# Designing a nanobody against a DUF86 domain-containing protein

The target is a DUF86 domain-containing protein from Chloroflexota.

Target sequence: MGEGVKALDAGYLELIKRLVDRLERLSADSTYAHHASGLRGSLLRNIGHIEAGIEVNTTELDQLVEYGFEILRQAAREIGAKR

Starting nanobody (numbered sequentially, without an antibody scheme): QVQLQESGGGLEQPGGSLRLSCATSGVISSTTPMGWYRQAPGKQRELVATFVSETFTDYADFVEGRFTISRDNAKNTVYLQMNGLRPEDTAVYYCHAFRLRLRSGEIYEYWGQGTQVTVSS

The predicted pose of the binder on its target:
Amino acid sequence: MGEGVKALDAGYLELIKRLVDRLERLSADSTYAHHASGLRGSLLRNIGHIEAGIEVNTTELDQLVEYGFEILRQAAREIGAKR
Amino acid sequence: QVQLQESGGGLEQPGGSLRLSCATSGVISSTTPMGWYRQAPGKQRELVATFVSETFTDYADFVEGRFTISRDNAKNTVYLQMNGLRPEDTAVYYCHAFRLRLRSGEIYEYWGQGTQVTVSS
């Protein structure tokens, strides 16, 4: 288990919040919108824990963040393929 | 070099079951999110399921509780247990792994060659 809230980079928390915003803005017509919705919920719970000073599993948080960017990347490819 | 090797596809009757396996090389770490995509003729490739972490697995709506993704870290293998198969599940199923190095922005993406699943109508 990693360190608590004080060990997390403030820039990383901001990155996660921006990722949540981008996931929310995916088109409802994207095949990734459902996946983005589920992931966004998990990211928001982690943000809430960090802001409340509750320890989070940093390895799992990193995995969720990686998956979030993968969803965004695949959604972008979906749009490109339709051109 | 093959990084992901799928197996377990085949022909089934509606309502039948298959278990797909995806063996990974040691280059792909046990913390790398992994998943399954499928592509039917004339359709875009679509995400079926992702194993993100021990506490987060993600499924497409069309799975409707019929499939289960799992990972055996000792064997470096990801599985997709497919139950209640339907003709519309007919597709090539691809194993997928993705890693993003956040500091560098480097992306590592791996696809298997695919395994055919056919469910008779």

All structures and binding outcomes here are predictions from modelling, not measurements.

## Trial 1

How is D58→L expected to bind compared with the starting design?

Probably far worse. In the binder's CDR2, D58 hydrogen-bonds to target H35 and Y67 and lies against both. Leucine cannot make those bonds, which may explain why no reliable complex emerges. The start remains the working design.

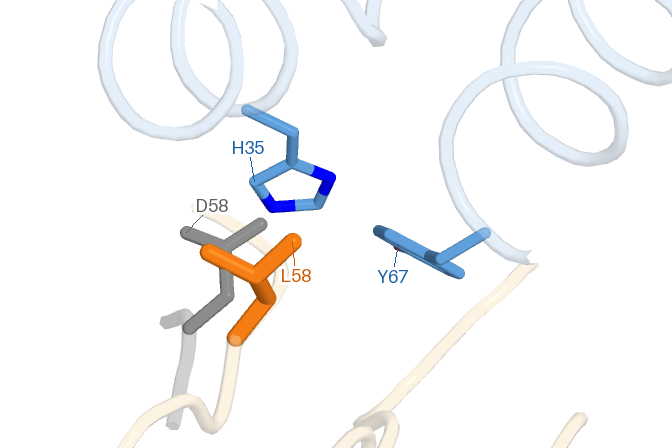
D58→L beside target H35 and Y67, with the old side chain gray, the new one orange and target residues blue. Throughout, dashed lines are the polar contacts of just the one model drawn; a bond that most other predictions lack is treated as absent in the text.

## Trial 2

Does S53→K/D58→H weaken predicted binding?

Yes, severely, and no convincing binding mode is found. In CDR2, S53 rests against target E60, which might suit lysine, but histidine puts a ring where D58 bonds to target H35 and Y67. Either mutation could be responsible, and both are dropped.

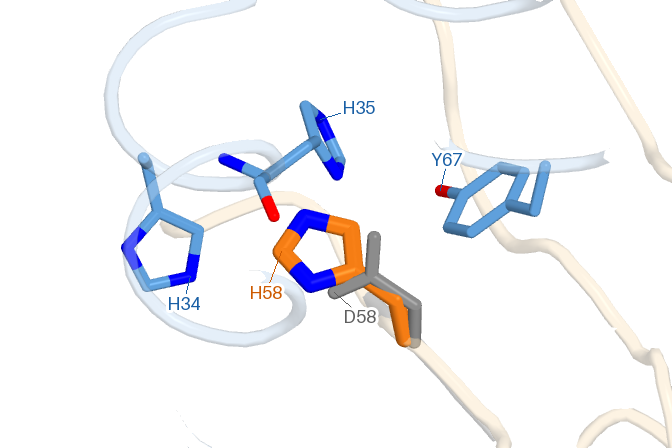
D58→H laid onto the earlier pose, near target H34, H35 and Y67.

## Trial 3

In what direction, if any, would T55→V/F98→I move predicted binding?

Sharply downward, leaving the binder's placement uncertain. Valine removes the CDR2 hydroxyl that bonds to target E60, while isoleucine removes the CDR3 ring lying against target E66, E70 and R73. The effects cannot be separated, and neither mutation is kept.

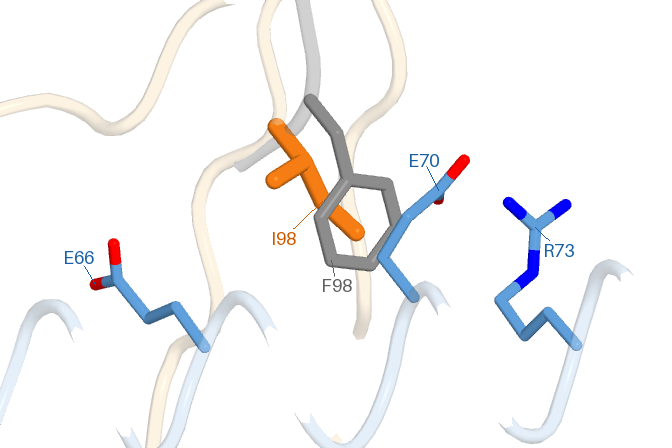
F98→I with target E66, E70 and R73.

## Trial 4

What is the expected effect of H96→K?

Binding is likely impaired. In CDR3, H96 hydrogen-bonds to target E70. Lysine forms a salt bridge there but also brings positive charge near target R73 and R77, and binder E109 loses its bond to target Q74. Repulsion may outweigh the new attraction, so H96 stays.

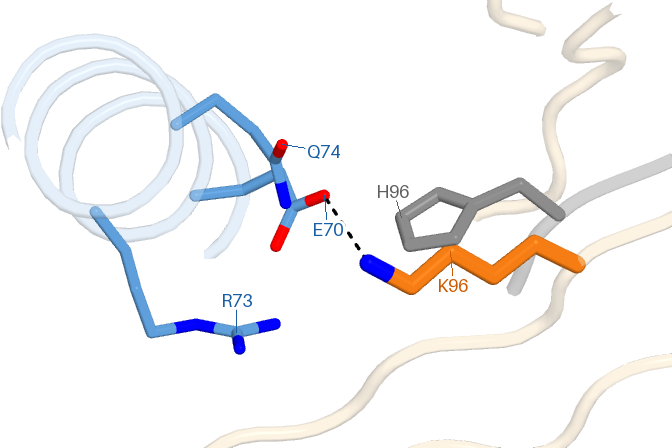
H96→K with target E70, R73 and Q74.

## Trial 5

Does D58→N weaken binding in the model?

Yes, it does. Asparagine still contacts target H35 and Y67 and bonds to both, although the H35 bond now goes to the backbone. Elsewhere, binder H96 loses its bond to target E70, and binder I107 leaves target R73. Together with the leucine result, this suggests that the carboxylate itself matters, and D58 is retained.

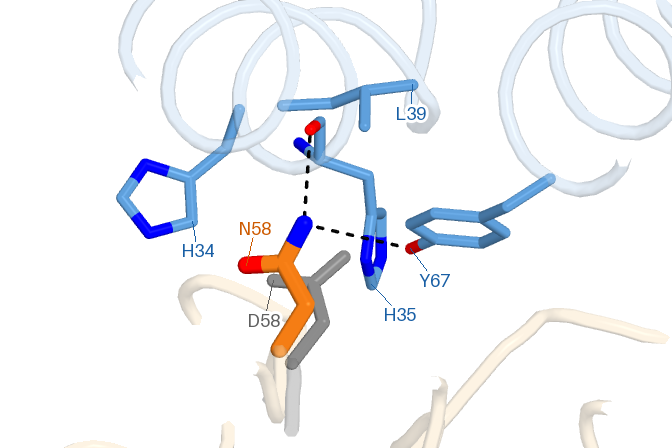
D58→N with target H34, H35, L39 and Y67.

## Trial 6

Which way, if at all, would S53→T/T55→R shift predicted binding?

Upward. Threonine's added methyl group enlarges position 53, which now touches target Q63 and L64 as well as E60. Arginine replaces T55's hydrogen bond to E60 with a salt bridge, and binder F98 trades target R73 for Y67. Closer packing and charge pairing could both help, though neither is tested alone. Both mutations enter the working design.

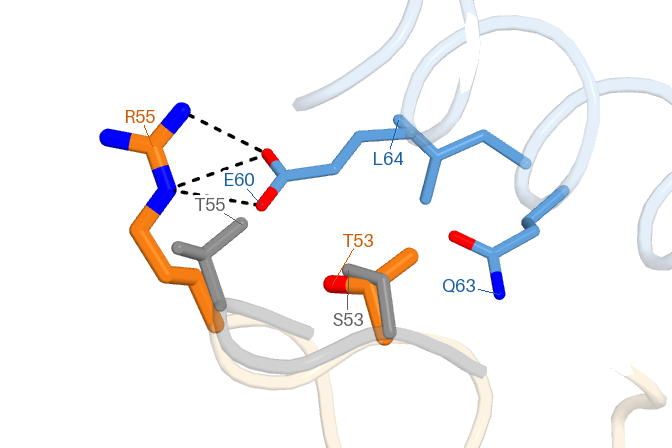
S53→T/T55→R with target E60, Q63 and L64.

## Trial 7

How should F98→G compare with the new working design?

Binding is likely much poorer, with no dependable pose. The F98 ring covers target E66, Y67 and E70. Glycine removes that surface and makes the CDR3 backbone more flexible, either of which could be costly. F98 stays.

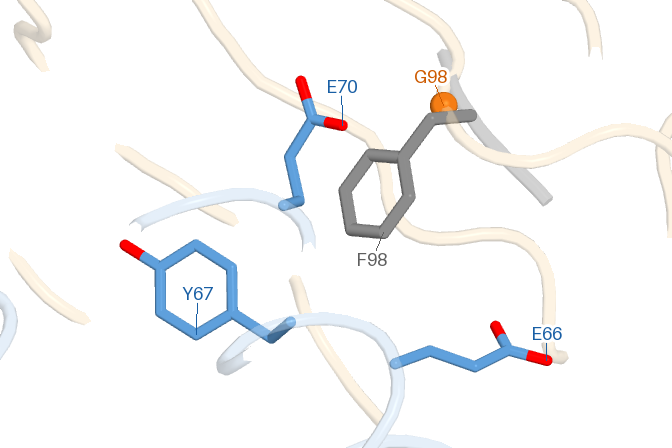
F98→G laid onto the earlier pose, with target E66, Y67 and E70.

## Trial 8

Is L102→I predicted to weaken binding?

No, binding looks about the same. This CDR3 leucine touches target Y12 and V65, and isoleucine keeps those contacts while adding D62. Elsewhere, small gains accompany small losses. The site seems to accept either hydrophobic shape, and the working design keeps leucine.

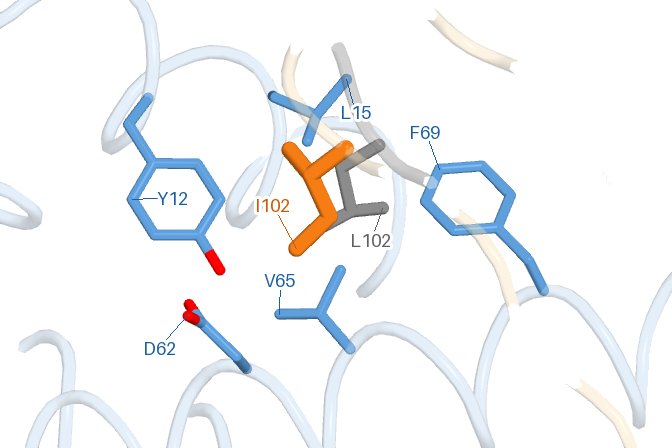
L102→I with target Y12, L15, D62, V65 and F69.

## Trial 9

In what direction, if any, would F98→K move expected binding?

Steeply downward, and the complex cannot be modelled with confidence. Target E66 and E70 might seem to invite a positive charge, but F98 lies against them and Y67 with a broad, flat ring. A thin, flexible lysine probably cannot replace that packing, so it is discarded.

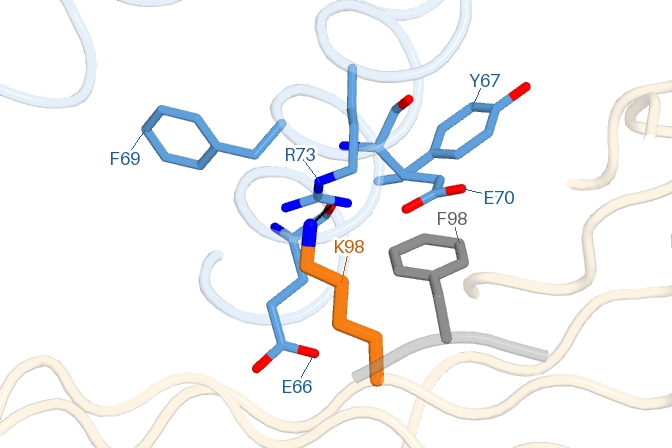
F98→K with target E66, Y67, F69, E70 and R73.

## Trial 10

What binding outcome is expected for V52→F?

Probably a large loss, as no trustworthy pose emerges. In CDR2, V52 nestles against target Q63, L64 and Y67, with a backbone hydrogen bond to Q63. Phenylalanine is hydrophobic too, but may be too large for this space. Valine stays.

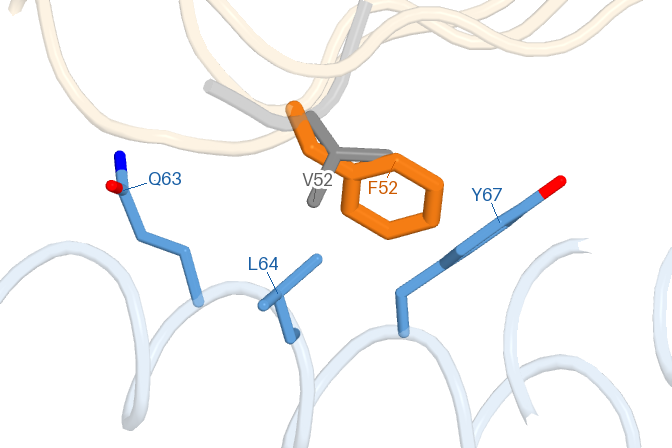
V52→F laid onto the earlier pose, with target Q63, L64 and Y67.

## Trial 11

Does T50→W weaken predicted binding?

Yes, greatly, and the binder has no reliable placement. This CDR2 threonine both touches and hydrogen-bonds to target Y67. Tryptophan removes the hydroxyl and probably crowds the tyrosine, which binder V52, F56 and D58 also contact. The mutation is dropped.

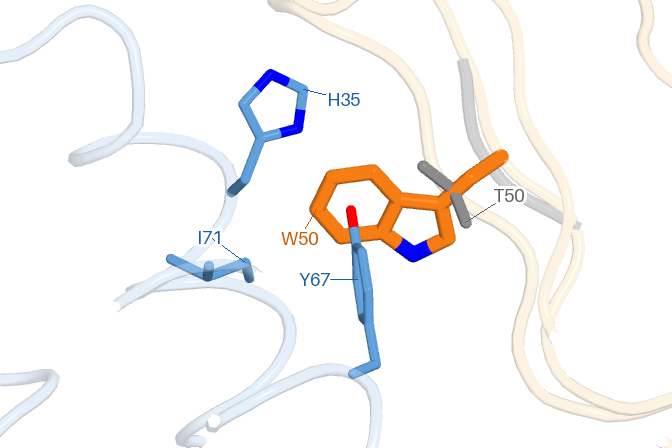
T50→W laid onto the earlier pose, with target H35, Y67 and I71.

## Trial 12

Where, if anywhere, would R55→P/F98→Y take predicted binding?

Far downward, with no convincing complex. Proline gives up the salt bridge to target E60 and constrains the CDR2 backbone. Tyrosine keeps the ring at 98 but adds a hydroxyl near target E66, Y67 and E70. Neither is kept, although this pair cannot show whether tyrosine alone would be tolerated.

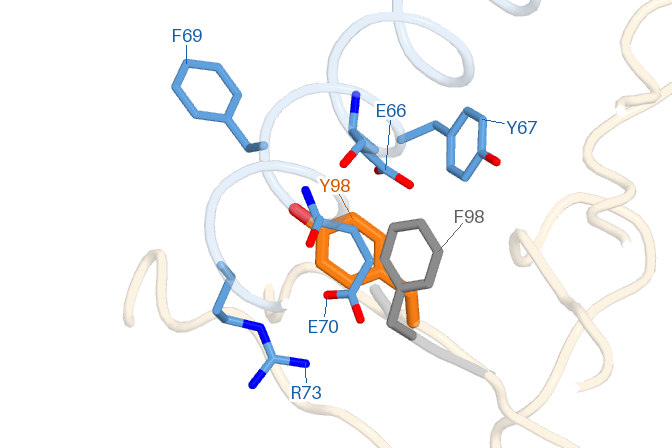
F98→Y laid onto the earlier pose, with target E66, Y67, F69, E70 and R73.

## Trial 13

How is F56→S/L100→R expected to fare?

Binding is likely much impaired, and the pose is uncertain. In CDR2, F56 fits against target G38, L39, S42, L64 and Y67, a patch that serine is too small to cover. In CDR3, L100 touches target E66 and F69, and arginine puts a charge in place of that nonpolar group. Either loss of hydrophobic packing could matter, and both mutations are discarded.

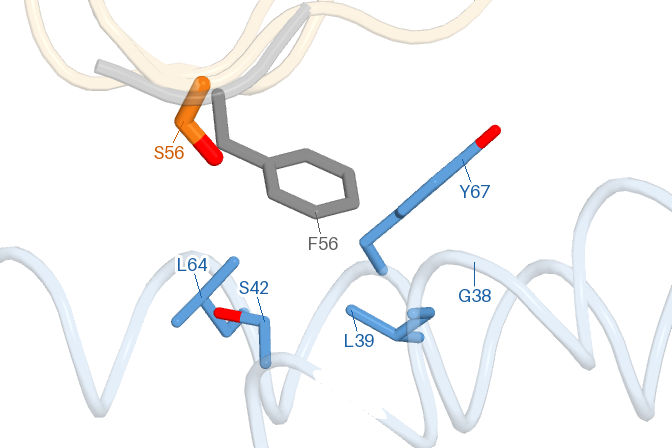
F56→S laid onto the earlier pose, with target G38, L39, S42, L64 and Y67.

## Trial 14

Does V52→T weaken modelled binding?

Yes, drastically, leaving no dependable pose. Threonine is nearly valine's shape, but swaps a methyl for a hydroxyl against target Q63, L64 and Y67. Taken with V52→F, this suggests that the site needs a side chain both small and nonpolar. V52 remains.

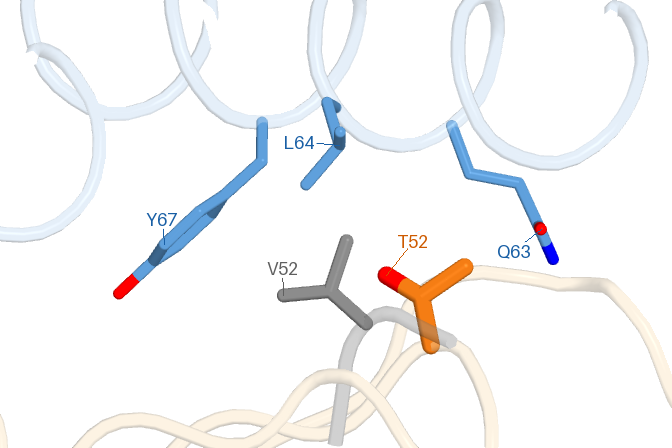
V52→T laid onto the earlier pose, with target Q63, L64 and Y67.

## Trial 15

In what direction, if any, would Y59→H move predicted binding?

It stays roughly level. This CDR2 position hydrogen-bonds to target H34 through its backbone, and histidine does the same, which probably explains the tolerance. With nothing gained, the working design keeps tyrosine.

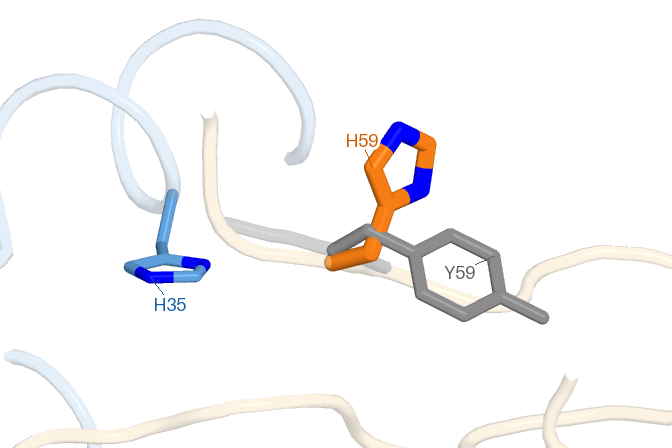
Y59→H near target H35.

## Trial 16

What is the expected outcome of T31→E?

Binding is likely weaker. This CDR1 position keeps its backbone bond to target Q63, and glutamate adds contact with target T59. However, binder T50 loses its hydrogen bond to target Y67, and binder V52 loses its backbone bond to Q63. The cost may lie in disturbing CDR2, so T31 stays.

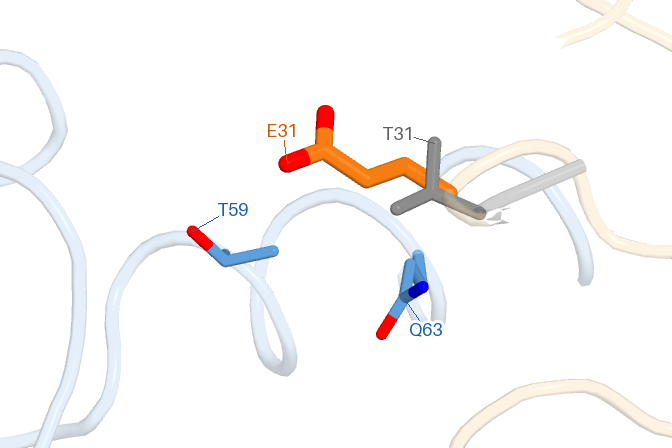
T31→E with target T59 and Q63.

## Trial 17

Is I107→Y expected to weaken binding?

No, it is predicted to strengthen it. In CDR3, I107 touches only target R73. Tyrosine keeps that contact, extends to target E70 and hydrogen-bonds to it. This apparently outweighs binder E109 losing its salt bridge to R73 and its bond to target Q74. Y107 joins the working design.

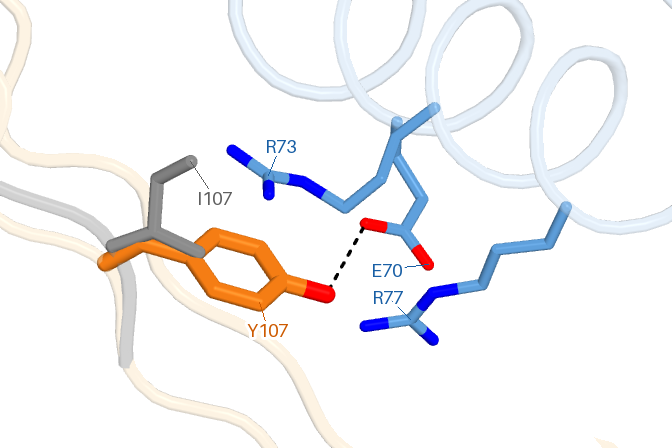
I107→Y with target E70, R73 and R77.

## Trial 18

Which way, if at all, would P33→I move predicted binding?

Upward. In CDR1, proline touches target E66, whereas isoleucine lies against target Q63 and Y67. Binder E109 also regains its bond to target Q74. The branched hydrophobic side chain probably fills the space beside Y67 better, and I33 is carried forward.

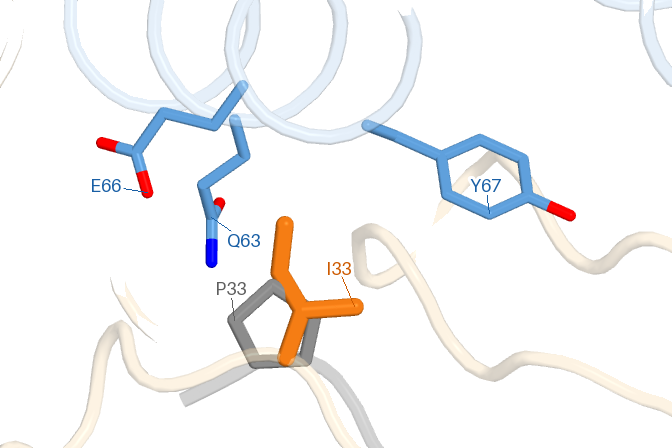
P33→I with target Q63, E66 and Y67.

## Trial 19

How is Y107→E expected to compare with the working design?

Binding is likely impaired. Glutamate might be expected to pair with target R73, but it makes no stable target contact. Tyrosine's packing on E70 and R73 and its bond to E70 disappear, and the negative E70 may repel the new side chain. Y107 stays.

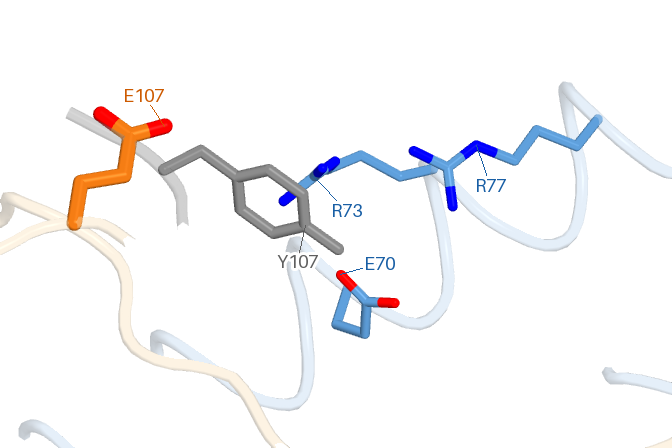
Y107→E with target E70, R73 and R77.

## The resulting design

The best design is the one from trial 18. It carries P33→I/S53→T/T55→R/I107→Y and is predicted to bind far better than the start, with a confidently modelled interface.

Final sequence: QVQLQESGGGLEQPGGSLRLSCATSGVISSTTIMGWYRQAPGKQRELVATFVTERFTDYADFVEGRFTISRDNAKNTVYLQMNGLRPEDTAVYYCHAFRLRLRSGEYYEYWGQGTQVTVSS

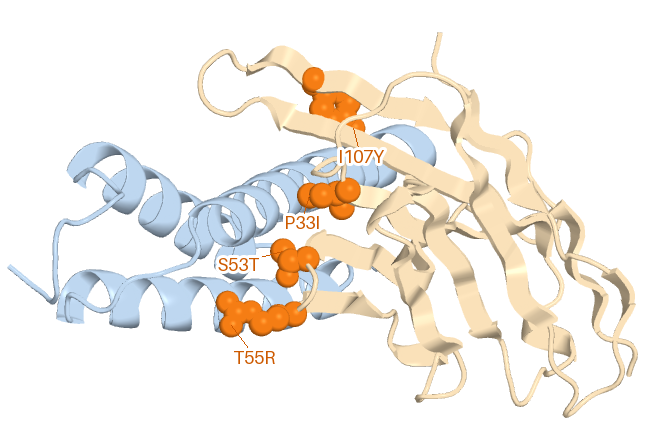
The whole final complex, with the target pale blue, the binder pale orange and side chains that differ from the start as orange spheres.

## What this target wants from a binder

The predictions favor a close fit around target Y67, on a largely helical surface. On the binder, that means a small polar threonine at 50, a small nonpolar valine at 52, aspartate at 58 to bond with target H35 and Y67, and phenylalanine at 98. Isoleucine at 33 improves on proline. Binder F56 and L100 add hydrophobic packing, though they are only tested together.

Toward target E60, the predictions favor binder T53 and R55 as a pair. At target E70 and R73, they favor tyrosine at 107, which both packs and hydrogen-bonds. Binder R99 and E109 form salt bridges with target E66 and R77 respectively, but are untested. There is some freedom at binder 102, which accepts isoleucine, and 59, which accepts histidine.

The predictions argue against bulky rings at binder 50 and 52, a hydroxyl at 52, loss of the carboxylate at 58, and loss of the ring at 98. They also disfavor lysine at 96 and glutamate at 31 or 107. Where the target mixes acidic and basic residues, a nearby opposite charge is not enough to justify a charged side chain.